Side-chain substitutions in a nanobody against transketolase

The target is transketolase from Enterobacterales, possibly just one domain of it, with this sequence: MKAIALYRAAIVTLREGDDIALVATGSTVHEIVDAAQMLADAGIQAKVVSVPSLRPCDTAALLAALKPCKAVITVEEHNVNGGVGSLVAEVLAEAGVGIPLKRLGDPGW

The starting nanobody, numbered sequentially rather than by an antibody scheme, is: QLQLVESGGGLVQAGGSMRLSCAASRNVVAIIVGWHRQAPGKQRELVAKIDIVGTYYADSVKGRFTISRDNTKNTVYLQMNSLKVEDTAVYYCAAEFFYSPGPYWGQGTQVTVSS

The predicted pose of the binder on its target:
């Protein structure tokens, strides 16, 4: 039971990088994989983090993955409210971690 | 200090074309760059943006305006075709960068479309 819950909550690091972290869930993961390659071509080493489940989520592992990065960008297809960006914002804020966060969504700017 | 400089505005006849440019004063990669406009007596509105995953256009400009990026020049362009009188506004470039809190705004460039 504990192992099953931890497995479902696990985050997946698809690419290592120490400049920024790109975070997405579900169908938008392929977009951040593509963006990471574009950023590498521009000299930016992006960590790519997939969060398959927002509830439950292993938030300690998420924090550990994001903390070494200088900034975090979350990507969502639509409204940025209540999604992966909100989860990341909550995790960073509750830990007192002040690295910059930008939540990308449509139209969100 | 990081600054955005717009250029390319001016007077153009309705139906005409114009290209705006936005150059950053330092060679930095933007996470978002875009264009807003403000017509007299109106609220500023987002016209187009380009970020690390895609582009967005306001409904009023879809099919007529195209945003593009030249990473070798650290410059973003707004190509404006089939211009209408209602496109008359001050156009502002805005950007957000990875490690610097933003947004940063340019000074604006006037676009006037005459009938």
């Amino acid at each position: 039971m504990k192992a099953i819950a931890l497995y479902r909550a696990a985050i997946v690091t698809l690419r290592e990088g120490d400049d920024i972290a790109l975070v997405a869930t579900g169908s938008t993961v392929h977009e951040i994989v593509d963006a990471a390659q574009m950023l590498a071509d521009a000299g930016i080493q992006a960590k790519v983090v997939s969060v398959p489940s927002l509830r439950p989520c292993d938030t300690a592992a998420l924090l550990a993955a994001l903390k070494p990065c200088k900034a975090v960008i979350t990507v969502e297809e639509h409204n940025v409210n209540g999604g992966v960006g909100s989860l990341v914002a909550e995790v960073l804020a509750e830990a007192g971690v002040g690295i910059p966060l930008k939540r990308l969504g449509d139209p969100g700017w | 200090q990081l600054q955005l400089v717009e250029s390319g505005g001016g007077l153009v006849q309705a139906g005409g074309s114009m290209r705006l440019s936005c150059a950053a004063s330092r060679n930095v990669v933007a996470i978002i760059v875009g264009w807003h406009r403000q017509a007299p007596g109106k609220q500023r509105e987002l016209v187009a943006k380009i970020d690390i995953v895609g582009t967005y256009y306001a409904d009023s400009v879809k099919g007529r305006f195209t945003i593009s990026r030249d990473n070798t020049k650290n410059t973003v362009y707004l190509q404006m075709n089939s211009l209408k009188v209602e496109d008359t506004a001050v156009y502002y470039c805005a950007a957000e960068f990875f490690y610097s809190p933003g947004p940063y705004w340019g000074q604006g460039t006037q676009v006037t479309v005459s009938s």

All structures here are computer models, and every effect on binding is predicted by scoring them, not measured.

The first design is K49W/Y56R/A95L. In the starting binder, K49 of CDR2 hydrogen-bonds to the backbone of target G105 and P107 and lies against target W109. Binder Y56 rests on target P107, and binder A95 only grazes target W109. The design is far inferior by the score, and no reliable pose emerges. Tryptophan probably cannot reproduce the lysine's hydrogen bonds, though the other substitutions may share the blame.

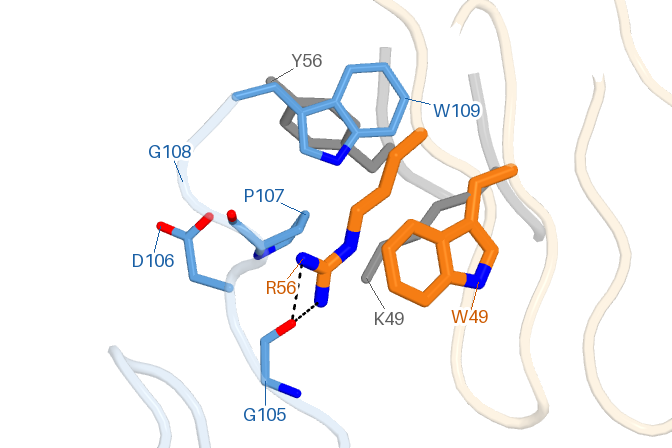
K49W and Y56R near target G105 to W109, with old side chains in gray, new ones in orange and target residues in blue. The close-ups each come from a single predicted structure, whose polar contacts are dashed; the text goes by what most predictions agree on, which may be fewer bonds.

I52Y, again made on the starting design, changes a CDR2 residue nestled among target A35, M38, I73 and L104. Predicted binding is much weaker, and the binder can no longer be placed with confidence. Since this substitution comes alone, the loss belongs to it. The hydrophobic pocket likely has trouble accommodating a large ring with a polar tip.

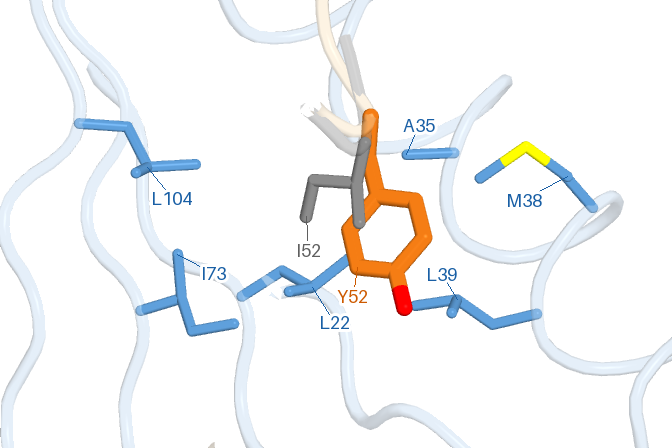
I52Y laid onto the earlier design's pose, among target L22, A35, M38, L39, I73 and L104.

D51F/I52W/V53M changes the same residue along with its neighbors. Binder D51 touches target L104, and binder V53 touches target E31 and V75. This design underperforms badly in silico. Without a dependable pose there are no new contacts to read, but crowding by tryptophan would fit the tyrosine result.

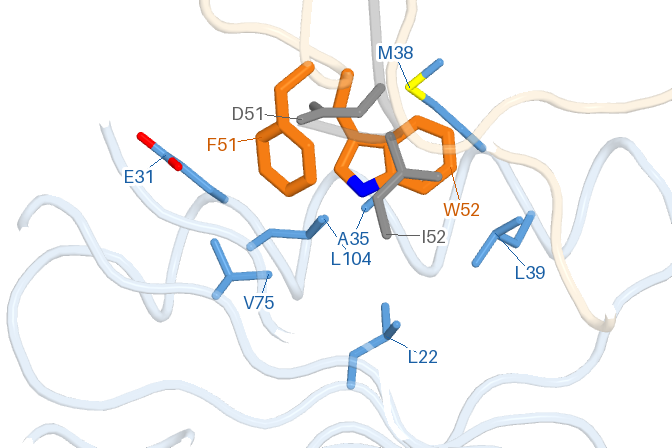
I52W and D51F with target L22, E31, A35, M38, L39, V75 and L104.

I32F/D51L/I52L pairs two of those CDR2 positions with I32 of CDR1, which lies against target L104 and W109. The modelled interface deteriorates sharply, leaving no trustworthy pose. All the new side chains are hydrophobic, which suggests that this surface needs a particular shape as well as nonpolar character.

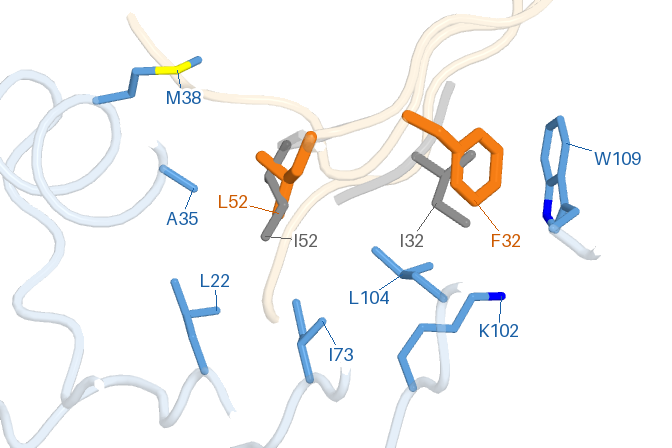
I52L and I32F with target L22, A35, M38, I73, K102, L104 and W109.

G34A adds a methyl group to a CDR1 glycine that only brushes target W109. By the score, the design is about level with the start and is not kept. Binder A34 and P103 now rest against that tryptophan, while binder L46, K49 and E96 lose their packing on it. The gains and losses appear to cancel, so a new contact should always be weighed against its surroundings.

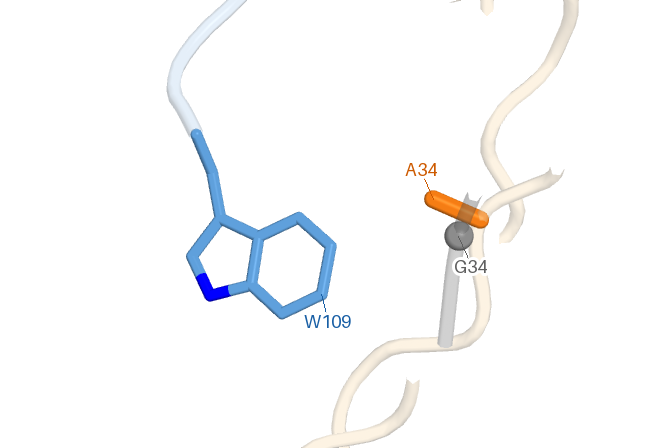
G34A beside target W109.

Next comes A30L/F98Y/Y99D. Binder A30 in CDR1 has no stable contact. In CDR3, F98 touches target I20, L39, I44 and I73, and Y99 touches target I20, K70 and A71. The design outperforms the start in silico and becomes the best design so far. Y98 sits on target I20 and A71, D99 meets target P100, and L30 still has no regular partner. Binder S100 gains a backbone hydrogen bond to target K102, while binder I31 loses contact with that lysine. A better-seated CDR3 may explain the gain, but no single substitution can be credited.

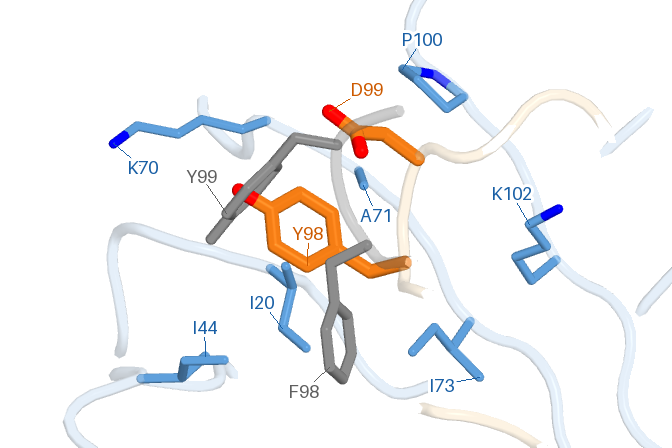
F98Y and Y99D with target I20, I44, K70, A71, I73, P100 and K102.

On this new background, I31D puts a charge in place of a CDR1 side chain that now touches target I73 and L104. The design is predicted to bind more tightly, and the substitution is carried forward. D31 makes no lasting contact itself, but binder L30 now reaches target I20 and L39, and binder V29 trades target I44 for M38. The hydrogen bond from binder S100 is lost. Aspartate plausibly prefers to face water, letting the loop present its other hydrophobic residues to the target.

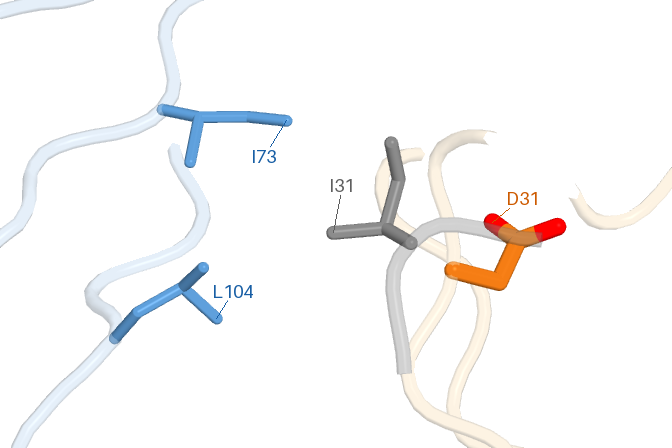
I31D with target I73 and L104.

I32M/D99Y alters the isoleucine that lies on target L104 and W109 and restores tyrosine where aspartate meets target P100. It is far inferior by the score to the best design so far. M32 keeps target W109 but loses L104, and Y99 still touches target P100. Binder R69 and Y98 gain contacts with target M38 and K102, respectively. These additions seem unable to offset the lost L104 contact, the lost negative charge, or both.

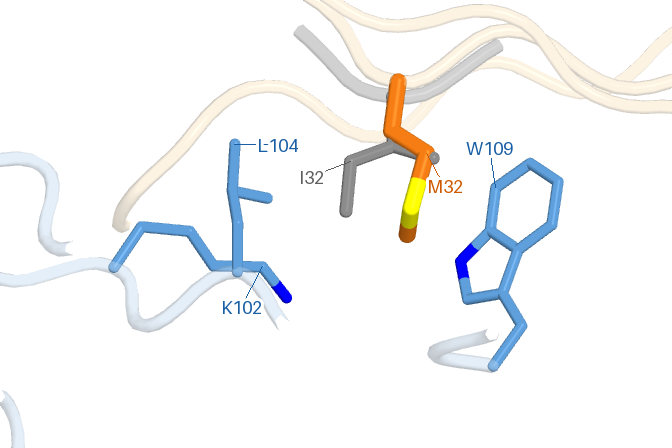
I32M with target K102, L104 and W109.

I32M/G34W combines the same methionine with a tryptophan at the glycine that skims target W109. Predicted binding weakens greatly. This time M32 holds target L104 and loses W109, W34 finds no consistent contact, and binder K49 also comes off target W109. In both methionine designs, position 32 keeps only one of its partners, hinting that branched isoleucine spans them better. The bulk of W34 may add to the damage.

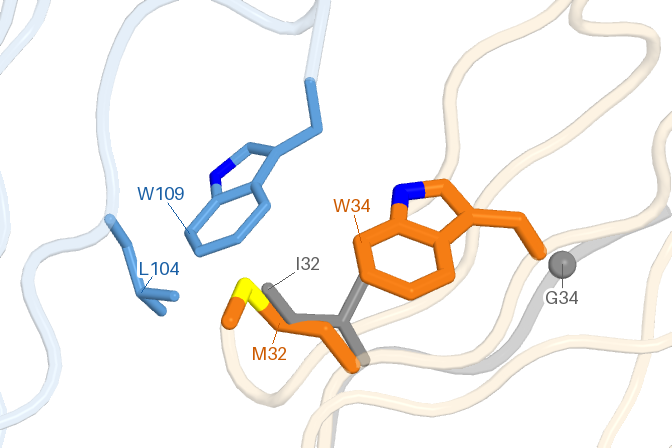
I32M and G34W with target L104 and W109.

In V33W/D51E/I52L, the original V33 has only a glancing contact with target W109, D51 touches target L104, and I52 sits among target L22, A35, I73 and L104. The design underperforms in silico. E51 keeps its contact and adds a hydrogen bond to the backbone of target G105, and binder K49 gains one to that of target D106. However, L52 exchanges target I73 and L104 for L39, and binder D99 leaves target P100. The extra hydrogen bonds may not make up for a poorer fit in the pocket.

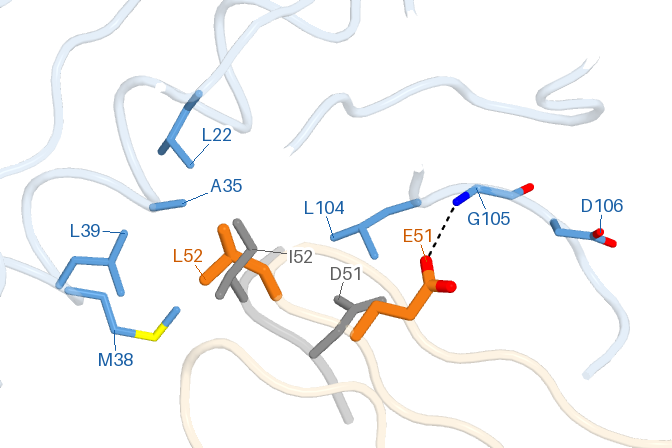
I52L and D51E with target L22, A35, M38, L39, L104, G105 and D106.

I32F/Y98E replaces the isoleucine spanning target L104 and W109 and the tyrosine covering target I20 and A71. The score puts it far below the best design so far, and its pose is uncertain. Phenylalanine may be too bulky at 32, and glutamate would bring a charge to a nonpolar patch, but these effects cannot be separated.

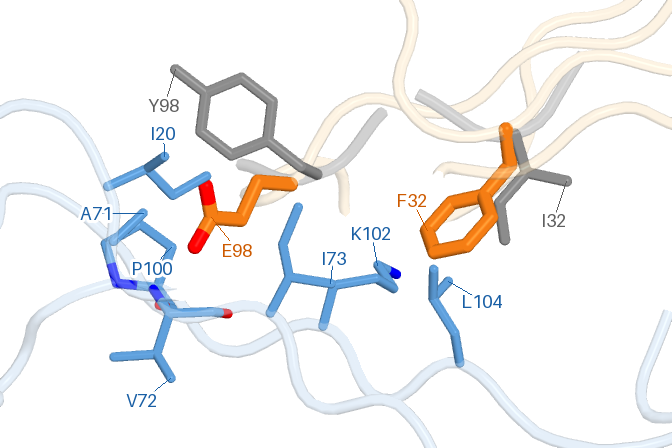
I32F and Y98E laid onto the earlier design's pose, near target I20, A71, I73, P100, K102 and L104.

L30F/D51I/Y56H involves both CDR1 and CDR2. Binder L30 lies against target I20, L39 and I44, binder D51 touches target L104, and binder Y56 at this stage just skims target D106. The modelled interface deteriorates severely, with no credible pose to show why. Every design that replaces D51 has underperformed, although always with other substitutions present.

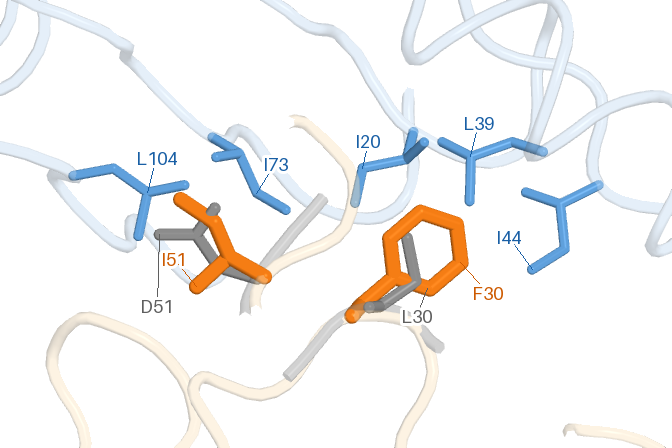
L30F and D51I laid onto the earlier design's pose, near target I20, L39, I44, I73 and L104.

V29I/F97P/G102D enlarges a CDR1 valine that rests on target M38 and L39. In the binder's CDR3, F97 hardly reaches target K102, and G102 has no stable contact. The design is superior by the score and becomes the best design so far. I29 keeps the valine's partners, P97 forms a backbone hydrogen bond to target K102, and binder S100 regains its own. Proline may stiffen the loop in a useful shape, and the larger I29 or the added negative charge could also contribute.

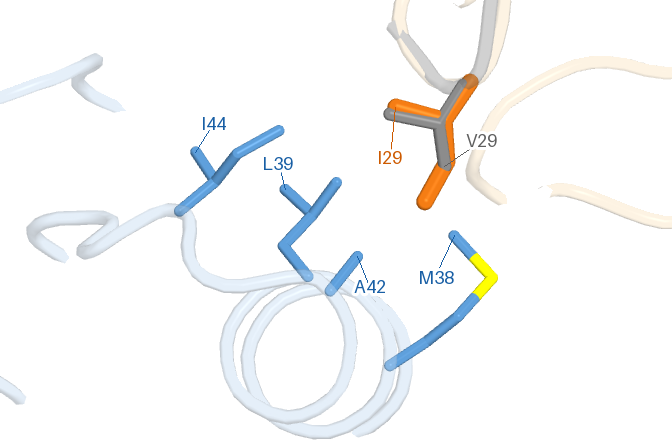
V29I with target M38, L39, A42 and I44.

P101N/P103I removes two CDR3 prolines, the first in slight contact with target K102 and the second without a regular partner. The modelled interface improves, and both substitutions are kept. N101 and I103 only graze target K102 and W109, respectively, so their own contacts do not explain the gain. Elsewhere, binder K49 gains packing on target P107 and a hydrogen bond to its backbone, while binder P97 loses its hydrogen bond. The benefit is probably indirect.

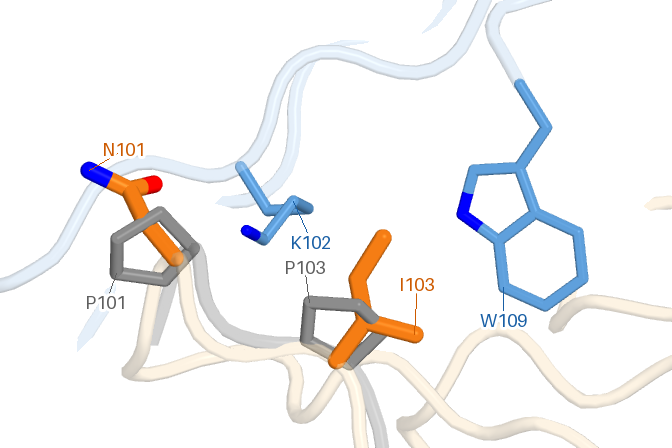
P101N and P103I with target K102 and W109.

I32S/I52L/D99G changes a residue in each binder loop. I32 lies on target L104 and W109, I52 fills the pocket of target L22, A35, M38, I73 and L104, and D99 touches target P100. The design is predicted to bind much more weakly. S32 and G99 retain only faint contacts, and L52 touches target A35, M38 and L39, again leaving I73 and L104. Target K102 also loses its packing with binder E96 and its hydrogen bond with binder S100. Smaller side chains and a shifted leucine likely leave gaps.

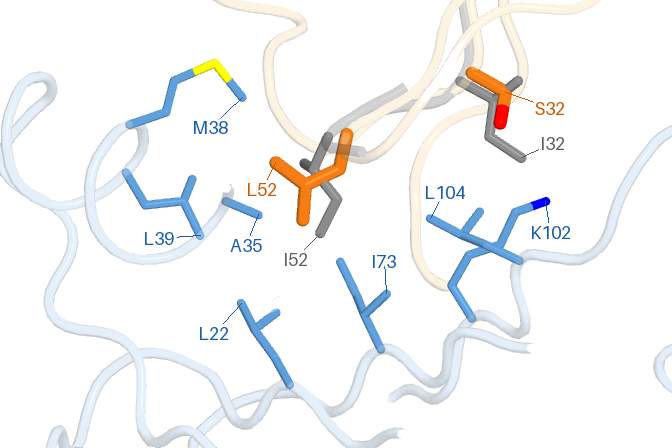
I52L and I32S with target L22, A35, M38, L39, I73, K102 and L104.

I32L/I52T/A94R changes the same two isoleucines and binder A94, which sits against target W109. It underperforms by a wide margin in silico. L32 loses target L104, and T52 touches only target L39. R94 still meets target W109, but binder E96 no longer packs there. Threonine is probably too small and polar for the pocket, and arginine may crowd the area around the tryptophan.

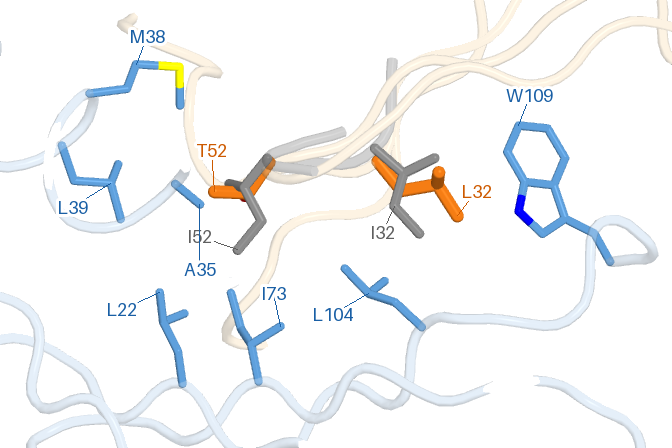
I52T and I32L with target L22, A35, M38, L39, I73, L104 and W109.

V33Y/D99F puts aromatic rings at the valine that brushes target W109 and the aspartate that touches target P100. The result is far inferior by the score. Both new residues keep much the same contacts, and binder K49 loses its packing on target P107, which hardly accounts for so large a drop. A preference for aspartate at 99, perhaps because target K102 is nearby, would fit all the designs that vary it, though none tests it alone.

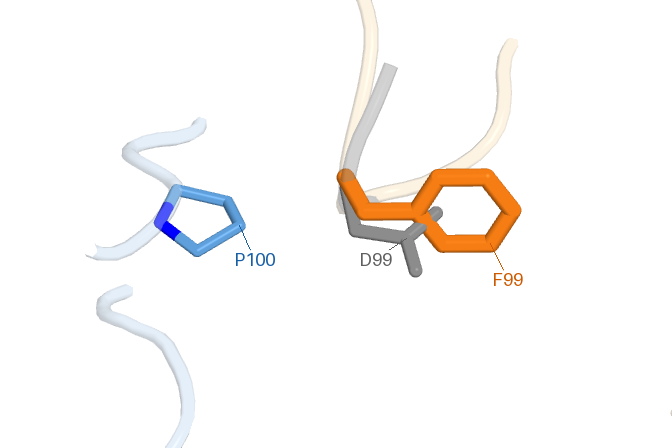
D99F beside target P100.

The best design overall carries V29I/A30L/I31D/F97P/F98Y/Y99D/P101N/G102D/P103I. It is far superior to the start by the score, and its interface is predicted with confidence. Its sequence is: QLQLVESGGGLVQAGGSMRLSCAASRNVILDIVGWHRQAPGKQRELVAKIDIVGTYYADSVKGRFTISRDNTKNTVYLQMNSLKVEDTAVYYCAAEPYDSNDIYWGQGTQVTVSS

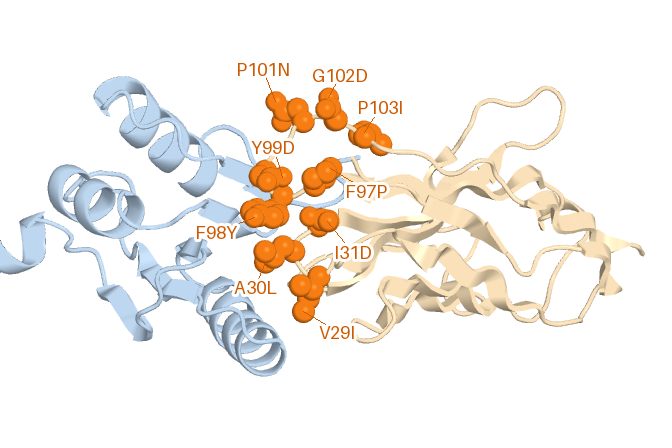
The whole final complex, with the target in pale blue, the binder in pale orange and the side chains that differ from the start as orange spheres.

For this target, the predictions favor closely fitted hydrophobic side chains. Binder position 52 does best with isoleucine in the pocket of target L22, A35, M38, I73 and L104, flanked by binder D51 and V53. Position 32 does best with isoleucine spanning target L104 and W109. Aliphatic residues at binder 29 and 30 cover target I20, M38, L39 and I44, apparently helped by an aspartate at 31 that stays off the surface, while binder Y98 covers target I20 and A71.

The predictions also favor keeping target W109 enclosed by binder I32, H36, L46, K49, A94 and E96. Polar contacts complete the site: binder K49 hydrogen-bonds to the backbone of target P107, on which binder Y56 rests, and binder E96 hydrogen-bonds to target W109 and forms a salt bridge with target K102. The preferred CDR3 also offers that lysine a backbone hydrogen bond from S100 and sets D99 against target P100.

The clearest thing to avoid is tyrosine at binder position 52. On the weaker evidence of combined substitutions, the predictions also disfavor the other replacements tried for I52 and I32, even the similar leucine, along with the loss of K49, D51 or D99 and bulky side chains at binder 33, 34 or 94, next to target W109.